# Editing a nanobody against a ribonuclease P protein

The target is the ribonuclease P protein component from Actinomycetes bacterium.

Target sequence: MPRTLRLTSSRDFARILRSGSRGSSALITCVALPADPARAARVGFAVGTSVGNAVKRNRARRLLREAVRATCIKPGTDVVLVGKPAIAGSSLADVRSALDAALERAGVSC

Starting nanobody, numbered sequentially along the chain: QVQLVESGGGLVQAEGSLRLSCLVSGDVSSDAIMGWYRQAPGKQREFVARIYNDDNIKYADSVRGRFTISKDNSKKTLYLQMGSLQPEDTAVYYCRLVDNLVYWGQGTQVTVSS

Predicted starting complex, target first:
């Protein structure tokens, strides 16, 4: 799978969340904007207090990161993956299925 | 509990045609994305065709012009019309549905003899 880059800028998160195309699934909302088509996709994770305490939020981020490593995101795309509350209690298999669904519904699957 | 059941596979001679069906049971949203994938012996599963709606269809290059994906919402059925079949099209064909999760059917065998 092509490597993805990390989005970390709060300005970029705000821009993407405000204007991006959305695809929602059972555990994840994917919000995506076009970017430089010559560049690898950039991915950020938005895991808020609705997911739970710090332990649950860290587990959610780890699950999202692991799921992204196993999938293909269209190059030239900036993506924010928003974790829904149930994600921290979910299996990696369900997170991967929910990620694939969210990416495809947002139009940014390979 | 979404379930997908493929049918219509079988043995056909080269240059022949088959029509695959995928019956969807369970509650799915009206904007669910549906498609066909296939897996030949010893190979990885590969994309064949995808339909978002009647106006937004995508095909793999290897099947473009020979295969047609369609759906009938009243029958909750996805179709794949396969024409000009070649031995290279021999595979198990899987229906795939994307809604709140990704769902797969059990597959139907298509065998194209030379």
């Amino acid at each position: 799978m092509p490597r993805t880059l990390r989005l970390t800028s709060s300005r970029d998160f705000a821009r993407i969340l405000r204007s991006g195309s959305r695809g929602s699934s059972a555990l994840i909302t994917c919000v995506a904007l076009p970017a430089d088509p010559a560049r690898a996709a950039r991915v950020g994770f938005a895991v808020g207090t609705s997911v739970g305490n710090a332990v649950k939020r860290n587990r959610a981020r780890r699950l999202l990161r692991e799921a992204v490593r196993a999938t293909c995101i269209k190059p030239g795309t900036d993506v924010v993956l928003v974790g829904k509350p149930a994600i921290a209690g979910s299996s990696l298999a369900d997170v991967r299925s929910a990620l694939d669904a969210a990416l495809e519904r947002a139009g940014v699957s390979c | 509990q979404v379930q997908l059941v493929e049918s219509g596979g079988g043995l056909v001679q080269a240059e022949g045609s088959l029509r695959l069906s995928c019956l969807v049971s369970g509650d799915v949203s009206s904007d669910a994305i549906m498609g066909w994938y296939r897996q030949a012996p010893g190979k990885q599963r590969e994309f064949v065709a995808r339909i978002y709606n009647d106006d937004n269809i995508k095909y793999a290059d290897s099947v473009r012009g020979r295969f047609t994906i369609s759906k009938d919402n009243s029958k909750k059925t996805l179709y794949l019309q396969m024409g000009s079949l070649q031995p290279e099209d021999t595979a198990v064909y899987y229906c795939r549905l994307v809604d709140n999760l990704v769902y797969w059917g059990q597959g139907t065998q298509v065998t194209v003899s030379s």

All structures and outcomes here are computed predictions, and none has been confirmed by experiment.

## Step 1: p.Arg50Asn + p.Asn100Val

This pair is predicted to impair binding relative to the parent, meaning the best design so far, and is dropped. In the binder's CDR2, Arg50 packs against target Glu104 and forms a salt bridge with it, whereas asparagine offers only a hydrogen bond. In CDR3, Val100 keeps the packing and backbone hydrogen bond that Asn100 makes with target Ala26. The visible loss is at position 50, but either edit could be responsible.

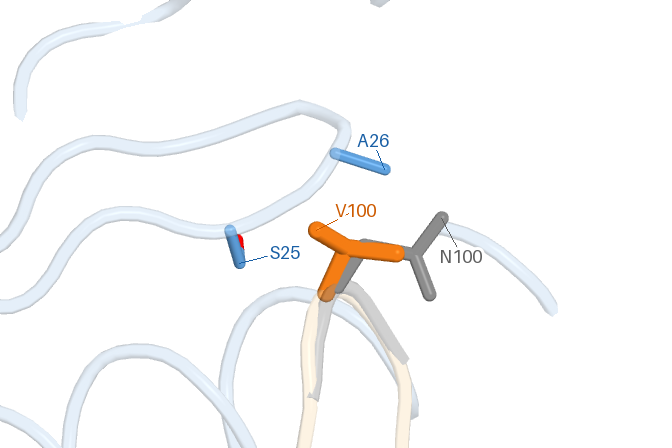
The p.Asn100Val edit beside target Ser25 and Ala26, with the old side chain gray, the new one orange and target residues blue. In every panel, a dashed line is a polar contact in that particular model; the description keeps to bonds found in a majority of the models.

## Step 2: p.Tyr52Arg + p.Asn100Glu

Together these edits are predicted to improve binding, and both pass into the parent. In CDR2, Tyr52 only grazes target Glu104, while Arg52 hydrogen-bonds to its backbone. Glu100 preserves the contacts with target Ala26 and adds another hydrogen bond to that residue's backbone. Binder Arg50 loses its salt bridge to Glu104. The new bonds plausibly outweigh that loss, although neither edit can be credited alone.

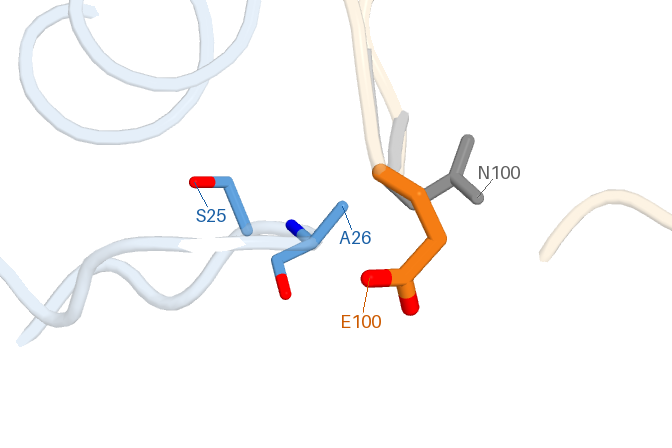
The p.Asn100Glu edit beside target Ser25 and Ala26.

## Step 3: p.Asp31Glu + p.Val102Tyr

The combination is predicted to impair binding severely. In the parent, Asp31 of CDR1 forms a salt bridge with target Arg105, while Val102 of CDR3 lies against target Asp100 and Ala101 and hydrogen-bonds through its backbone to target Ser97. The variant cannot be placed reliably, so its contacts are unknown. Tyrosine may be too bulky to sit against this helix, though the longer acid could also contribute.

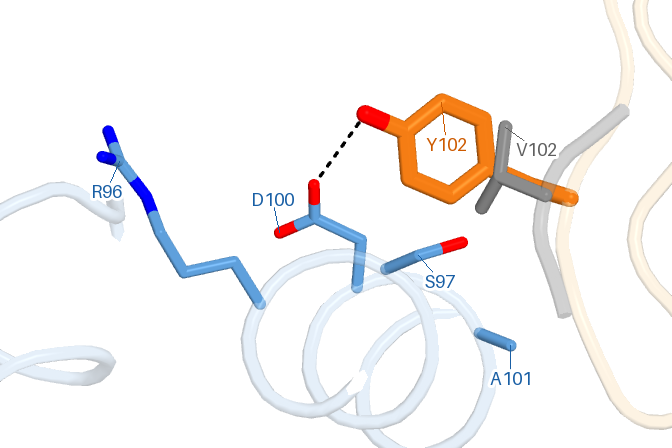
The p.Val102Tyr edit with target Arg96, Ser97, Asp100 and Ala101.

## Step 4: p.Arg52His + p.Leu101Ile

These edits are predicted to impair binding greatly. His52 makes no lasting contact, giving up the arginine's bond to the backbone of target Glu104. In CDR3, Leu101 touches target Ala26, Ser97 and Ala98, but Ile101 retains only Ser97. Shorter reach at 52 and branching nearer the backbone at 101 may both play a part.

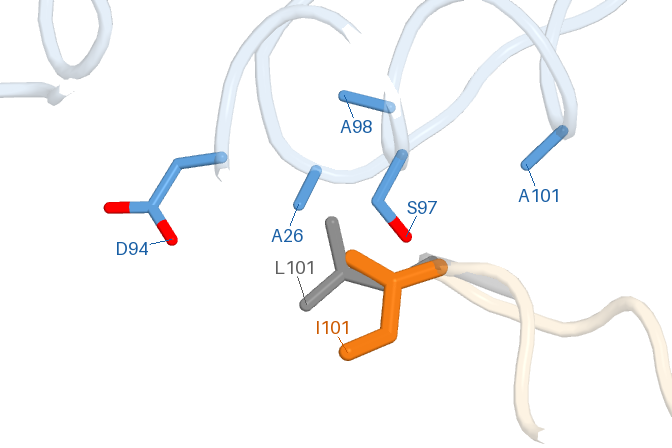
The p.Leu101Ile edit among target Ala26, Ser97 and Ala98.

## Step 5: p.Arg96Thr

On its own, this CDR3 edit is predicted to impair binding. Binder Arg96 forms a salt bridge with target Glu104; threonine instead hydrogen-bonds to target Ser97, and the nanobody shifts. Binder Asp31, Ile33 and Tyr37 gain contacts with target Arg105, Ala101 and Ser97, respectively. However, binder Val98 comes away from Glu104 and Arg105, and binder Asp99 loses its salt bridge to Arg105. The long, positive side chain therefore seems to hold CDR3 in register on the helix.

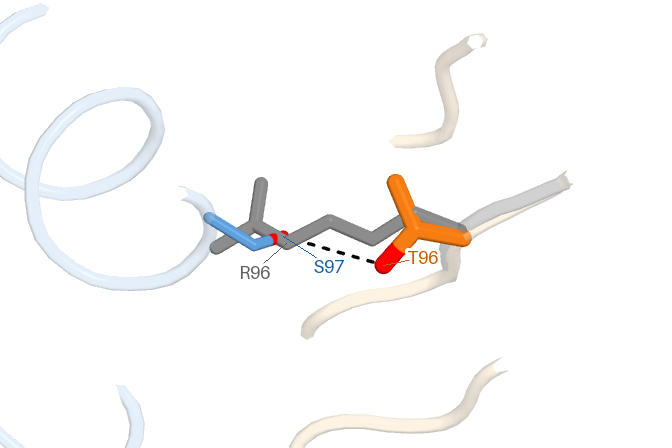
The p.Arg96Thr edit near target Ser97, with the old binder superposed on the new pose.

## Step 6: p.Val98Arg + p.Val102Phe

This CDR3 pair is predicted to impair binding sharply. The parent's Val98 nestles among target Ala101, Glu104 and Arg105, and its Val102 covers target Asp100 and Ala101. No trustworthy arrangement emerges for the variant. Two large replacements probably crowd a close-fitting surface, but their effects cannot be separated.

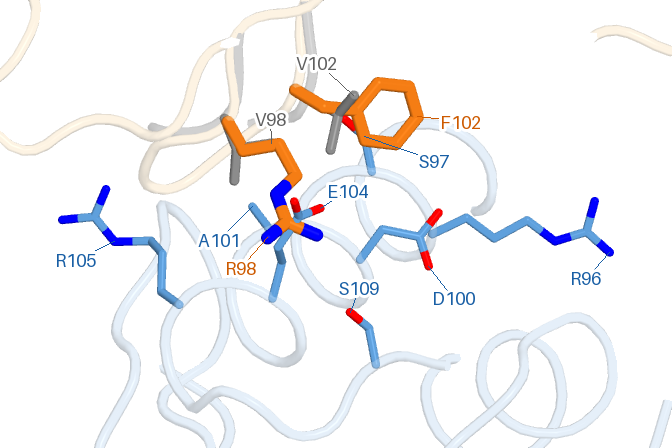
The p.Val98Arg + p.Val102Phe variant laid onto the parent's pose, near target Asp100, Ala101, Glu104 and Arg105.

## Step 7: p.Asp31Asn + p.Glu100Leu

Removing both acids is predicted to impair binding. Neutral Asn31 trades the salt bridge with target Arg105 for a glancing contact. Leu100 rests against target Ser25 and Ala26 and keeps the backbone pairing, but lacks glutamate's additional hydrogen bond. The extra packing apparently does not make up for the polar contacts lost.

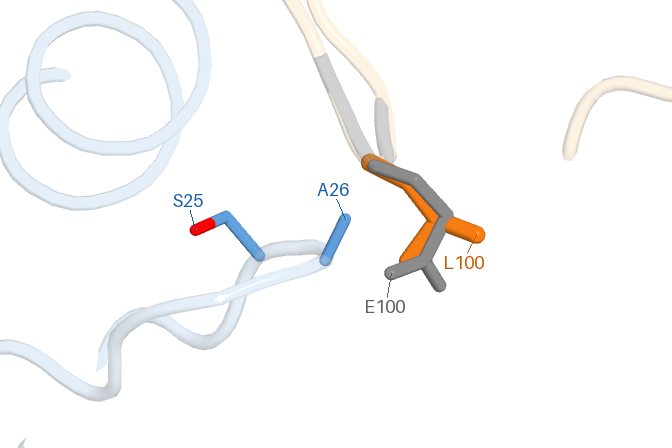
The p.Glu100Leu edit beside target Ser25 and Ala26.

## Step 8: p.Val98Ile

This edit is predicted to impair binding severely. Isoleucine meets the same target residues as valine, namely Ala101, Glu104 and Arg105, so the contacts do not explain the result. One possibility is that the site has no room for even one more carbon.

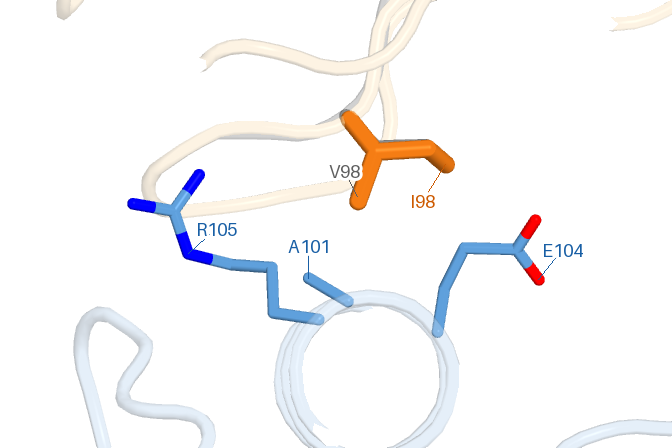
The p.Val98Ile edit against target Ala101, Glu104 and Arg105.

## Step 9: p.Arg50Asn + p.Glu100Tyr

The two edits are predicted to impair binding greatly. Binder position 50 only brushes target Glu104, before and after. Tyr100, like leucine, lies along target Ser25 and Ala26 and keeps the backbone pairing without the extra hydrogen bond. That loss may contribute, but the contacts leave the size of the effect unexplained.

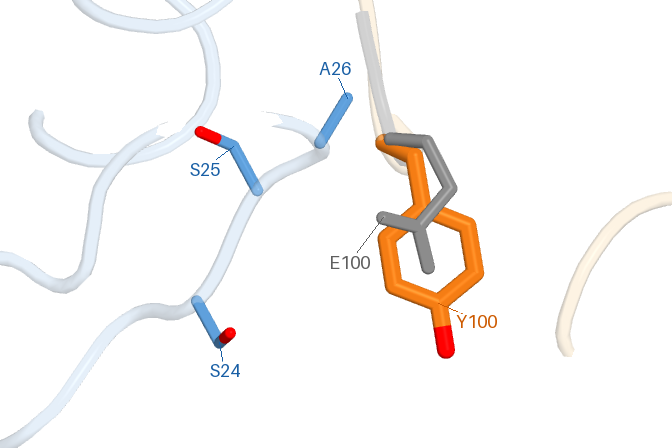
The p.Glu100Tyr edit beside target Ser24, Ser25 and Ala26.

## Step 10: p.Asp31Ser

Predicted binding is essentially unchanged by this edit, and the parent keeps Asp31. Serine replaces the salt bridge to target Arg105 with a hydrogen bond, and binder Asp99 gains a backbone hydrogen bond to the same arginine. Together these appear to compensate for the missing charge.

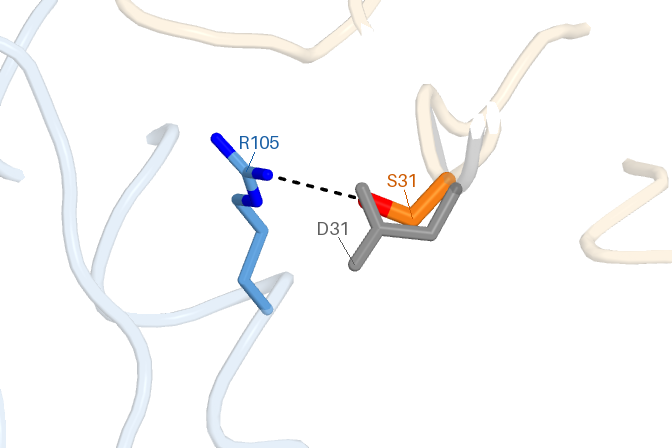
The p.Asp31Ser edit next to target Arg105.

## Step 11: p.Arg50Ser

This edit is predicted to leave binding about the same and is not carried forward. Since step 2, binder Arg50 has had only marginal contact with target Glu104, and serine makes no persistent contact. In this parent there is apparently little to lose here.

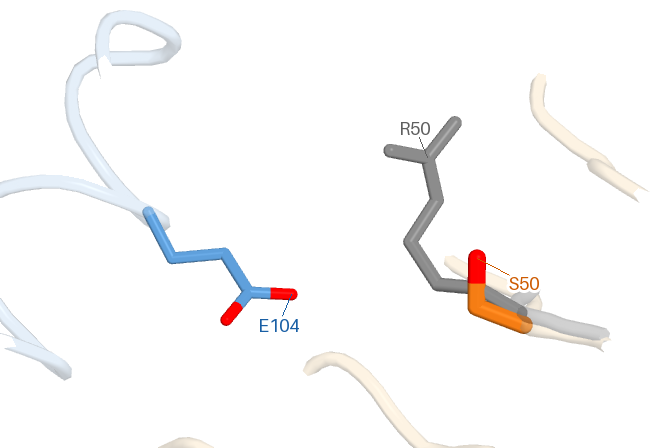
The p.Arg50Ser edit near target Glu104.

## Step 12: p.Ile33Asn + p.Leu101Lys

Jointly, these edits are predicted to impair binding severely. In the parent, Ile33 of CDR1 leans on target Glu104 and Arg105, and Leu101 covers target Ala26, Ser97 and Ala98. The variant has no dependable placement. Burying an amide or a charge where hydrocarbon used to sit is probably costly, though neither edit is isolated.

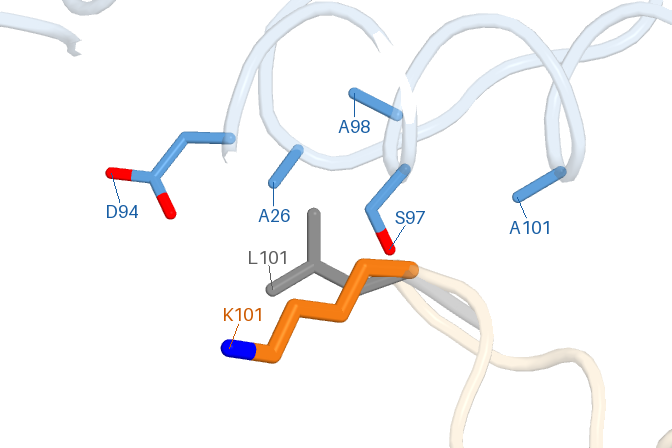
The p.Leu101Lys edit among target Ala26, Asp94, Ser97 and Ala98.

## Step 13: p.Asp99Asn

Neutralizing this CDR3 acid is predicted to impair binding. Aspartate forms a salt bridge with target Arg105, whereas asparagine merely skims target Ser24, Ala101 and Arg105. Since the two side chains are nearly the same shape, charge is the likely cause.

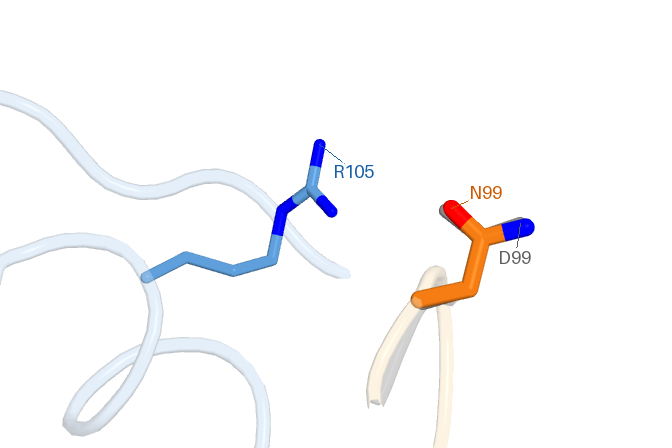
The p.Asp99Asn edit next to target Arg105.

## Step 14: p.Arg96Glu + p.Leu101Ala

This combination is predicted to impair binding sharply. The variant's position on the target is uncertain, so any explanation rests on the parent. Glutamate at binder position 96 would replace the salt bridge to target Glu104 with repulsion, and alanine would probably forfeit much of leucine's packing against target Ala26, Ser97 and Ala98.

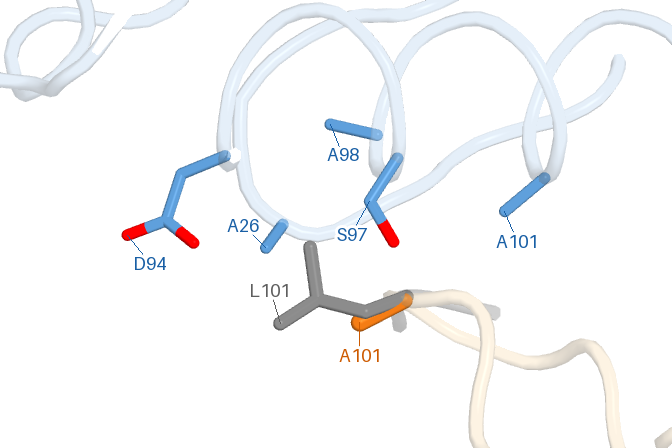
The p.Leu101Ala edit near target Ala26, Ser97 and Ala98, with the variant laid onto the parent's pose.

## Step 15: p.Leu101Tyr

This edit is predicted to improve binding and joins the parent. Tyrosine keeps leucine's contacts with target Ala26, Ser97 and Ala98 and extends to target Leu27 and Asp94. Its ring seems to fill the space between the target's loop and helix more completely.

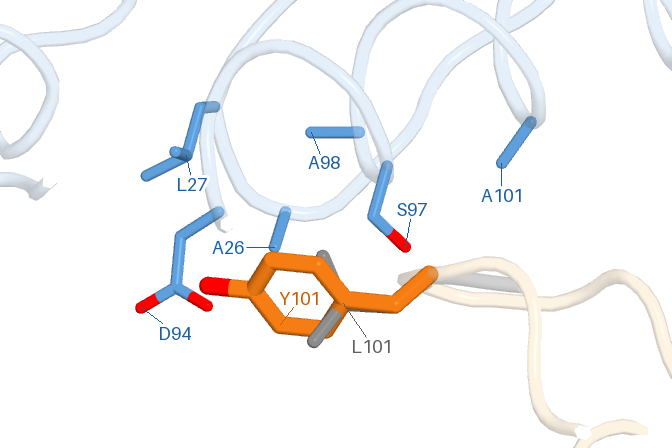
The p.Leu101Tyr edit among target Ala26, Leu27, Asp94, Ser97 and Ala98.

## Step 16: p.Asp31Pro + p.Ile33Leu

These CDR1 edits are predicted to impair binding and are dropped. Pro31 loses the salt bridge to target Arg105, and Leu33 only grazes target Glu104, where isoleucine rests on both residues. Binder Ala32 and Asp99 gain contacts with Arg105, but binder Val98 loses its own, and binder Arg52 releases the Glu104 backbone. One or both edits may reshape the loop and disturb its neighbors.

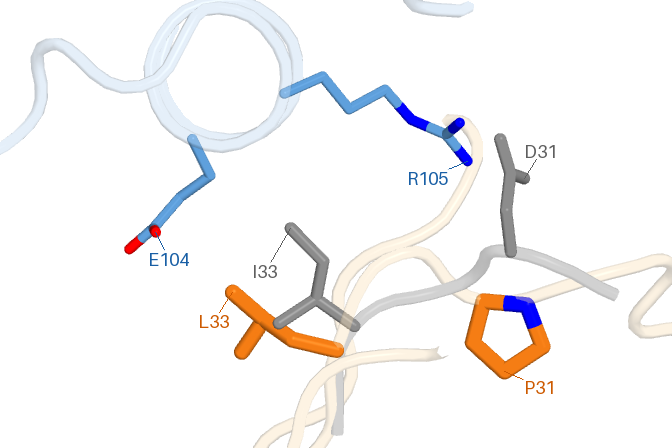
The p.Asp31Pro + p.Ile33Leu edits beside target Glu104 and Arg105.

## The resulting design

The best design is that of step 15, carrying p.Tyr52Arg + p.Asn100Glu + p.Leu101Tyr. These edits are predicted to improve binding greatly over the start, and the interface is modelled with confidence.

Final sequence: QVQLVESGGGLVQAEGSLRLSCLVSGDVSSDAIMGWYRQAPGKQREFVARIRNDDNIKYADSVRGRFTISKDNSKKTLYLQMGSLQPEDTAVYYCRLVDEYVYWGQGTQVTVSS

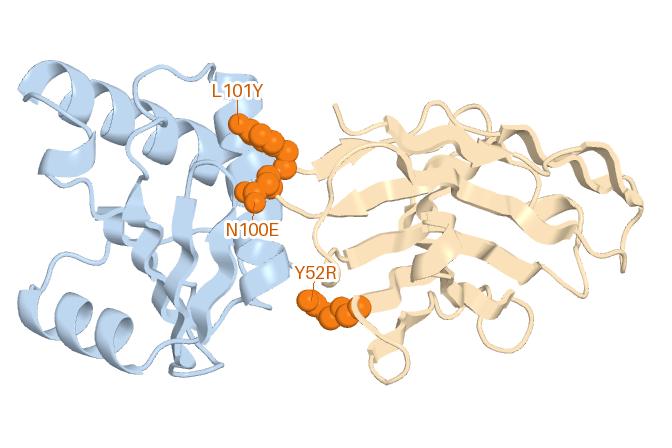
The final complex, with the target pale blue, the binder pale orange and side chains that differ from the start as orange spheres.

## What this target wants

The predictions favor a binder whose CDR3 complements the charges on the target helix, with Arg96 facing target Glu104 and Asp99 facing target Arg105. Compact hydrophobic side chains at binder Ile33, Val98 and Val102 cover the same helix, while the larger, aromatic Tyr101 spans the helix and the adjacent target loop.

Binder Arg52 and Glu100, favored as a pair, add hydrogen bonds to the target backbone at Glu104 and Ala26. Binder position 31 accepts aspartate or serine, both of which engage target Arg105, and position 50 tolerates serine once its salt bridge is gone.

The predictions argue against removing the charge at binder position 96 or 99 and against enlarging Val98. Aromatic residues at 102, hydrophobic ones at 100, replacements for Ile33, and isoleucine, alanine or lysine at 101 also look unfavorable, though that evidence comes only from paired edits.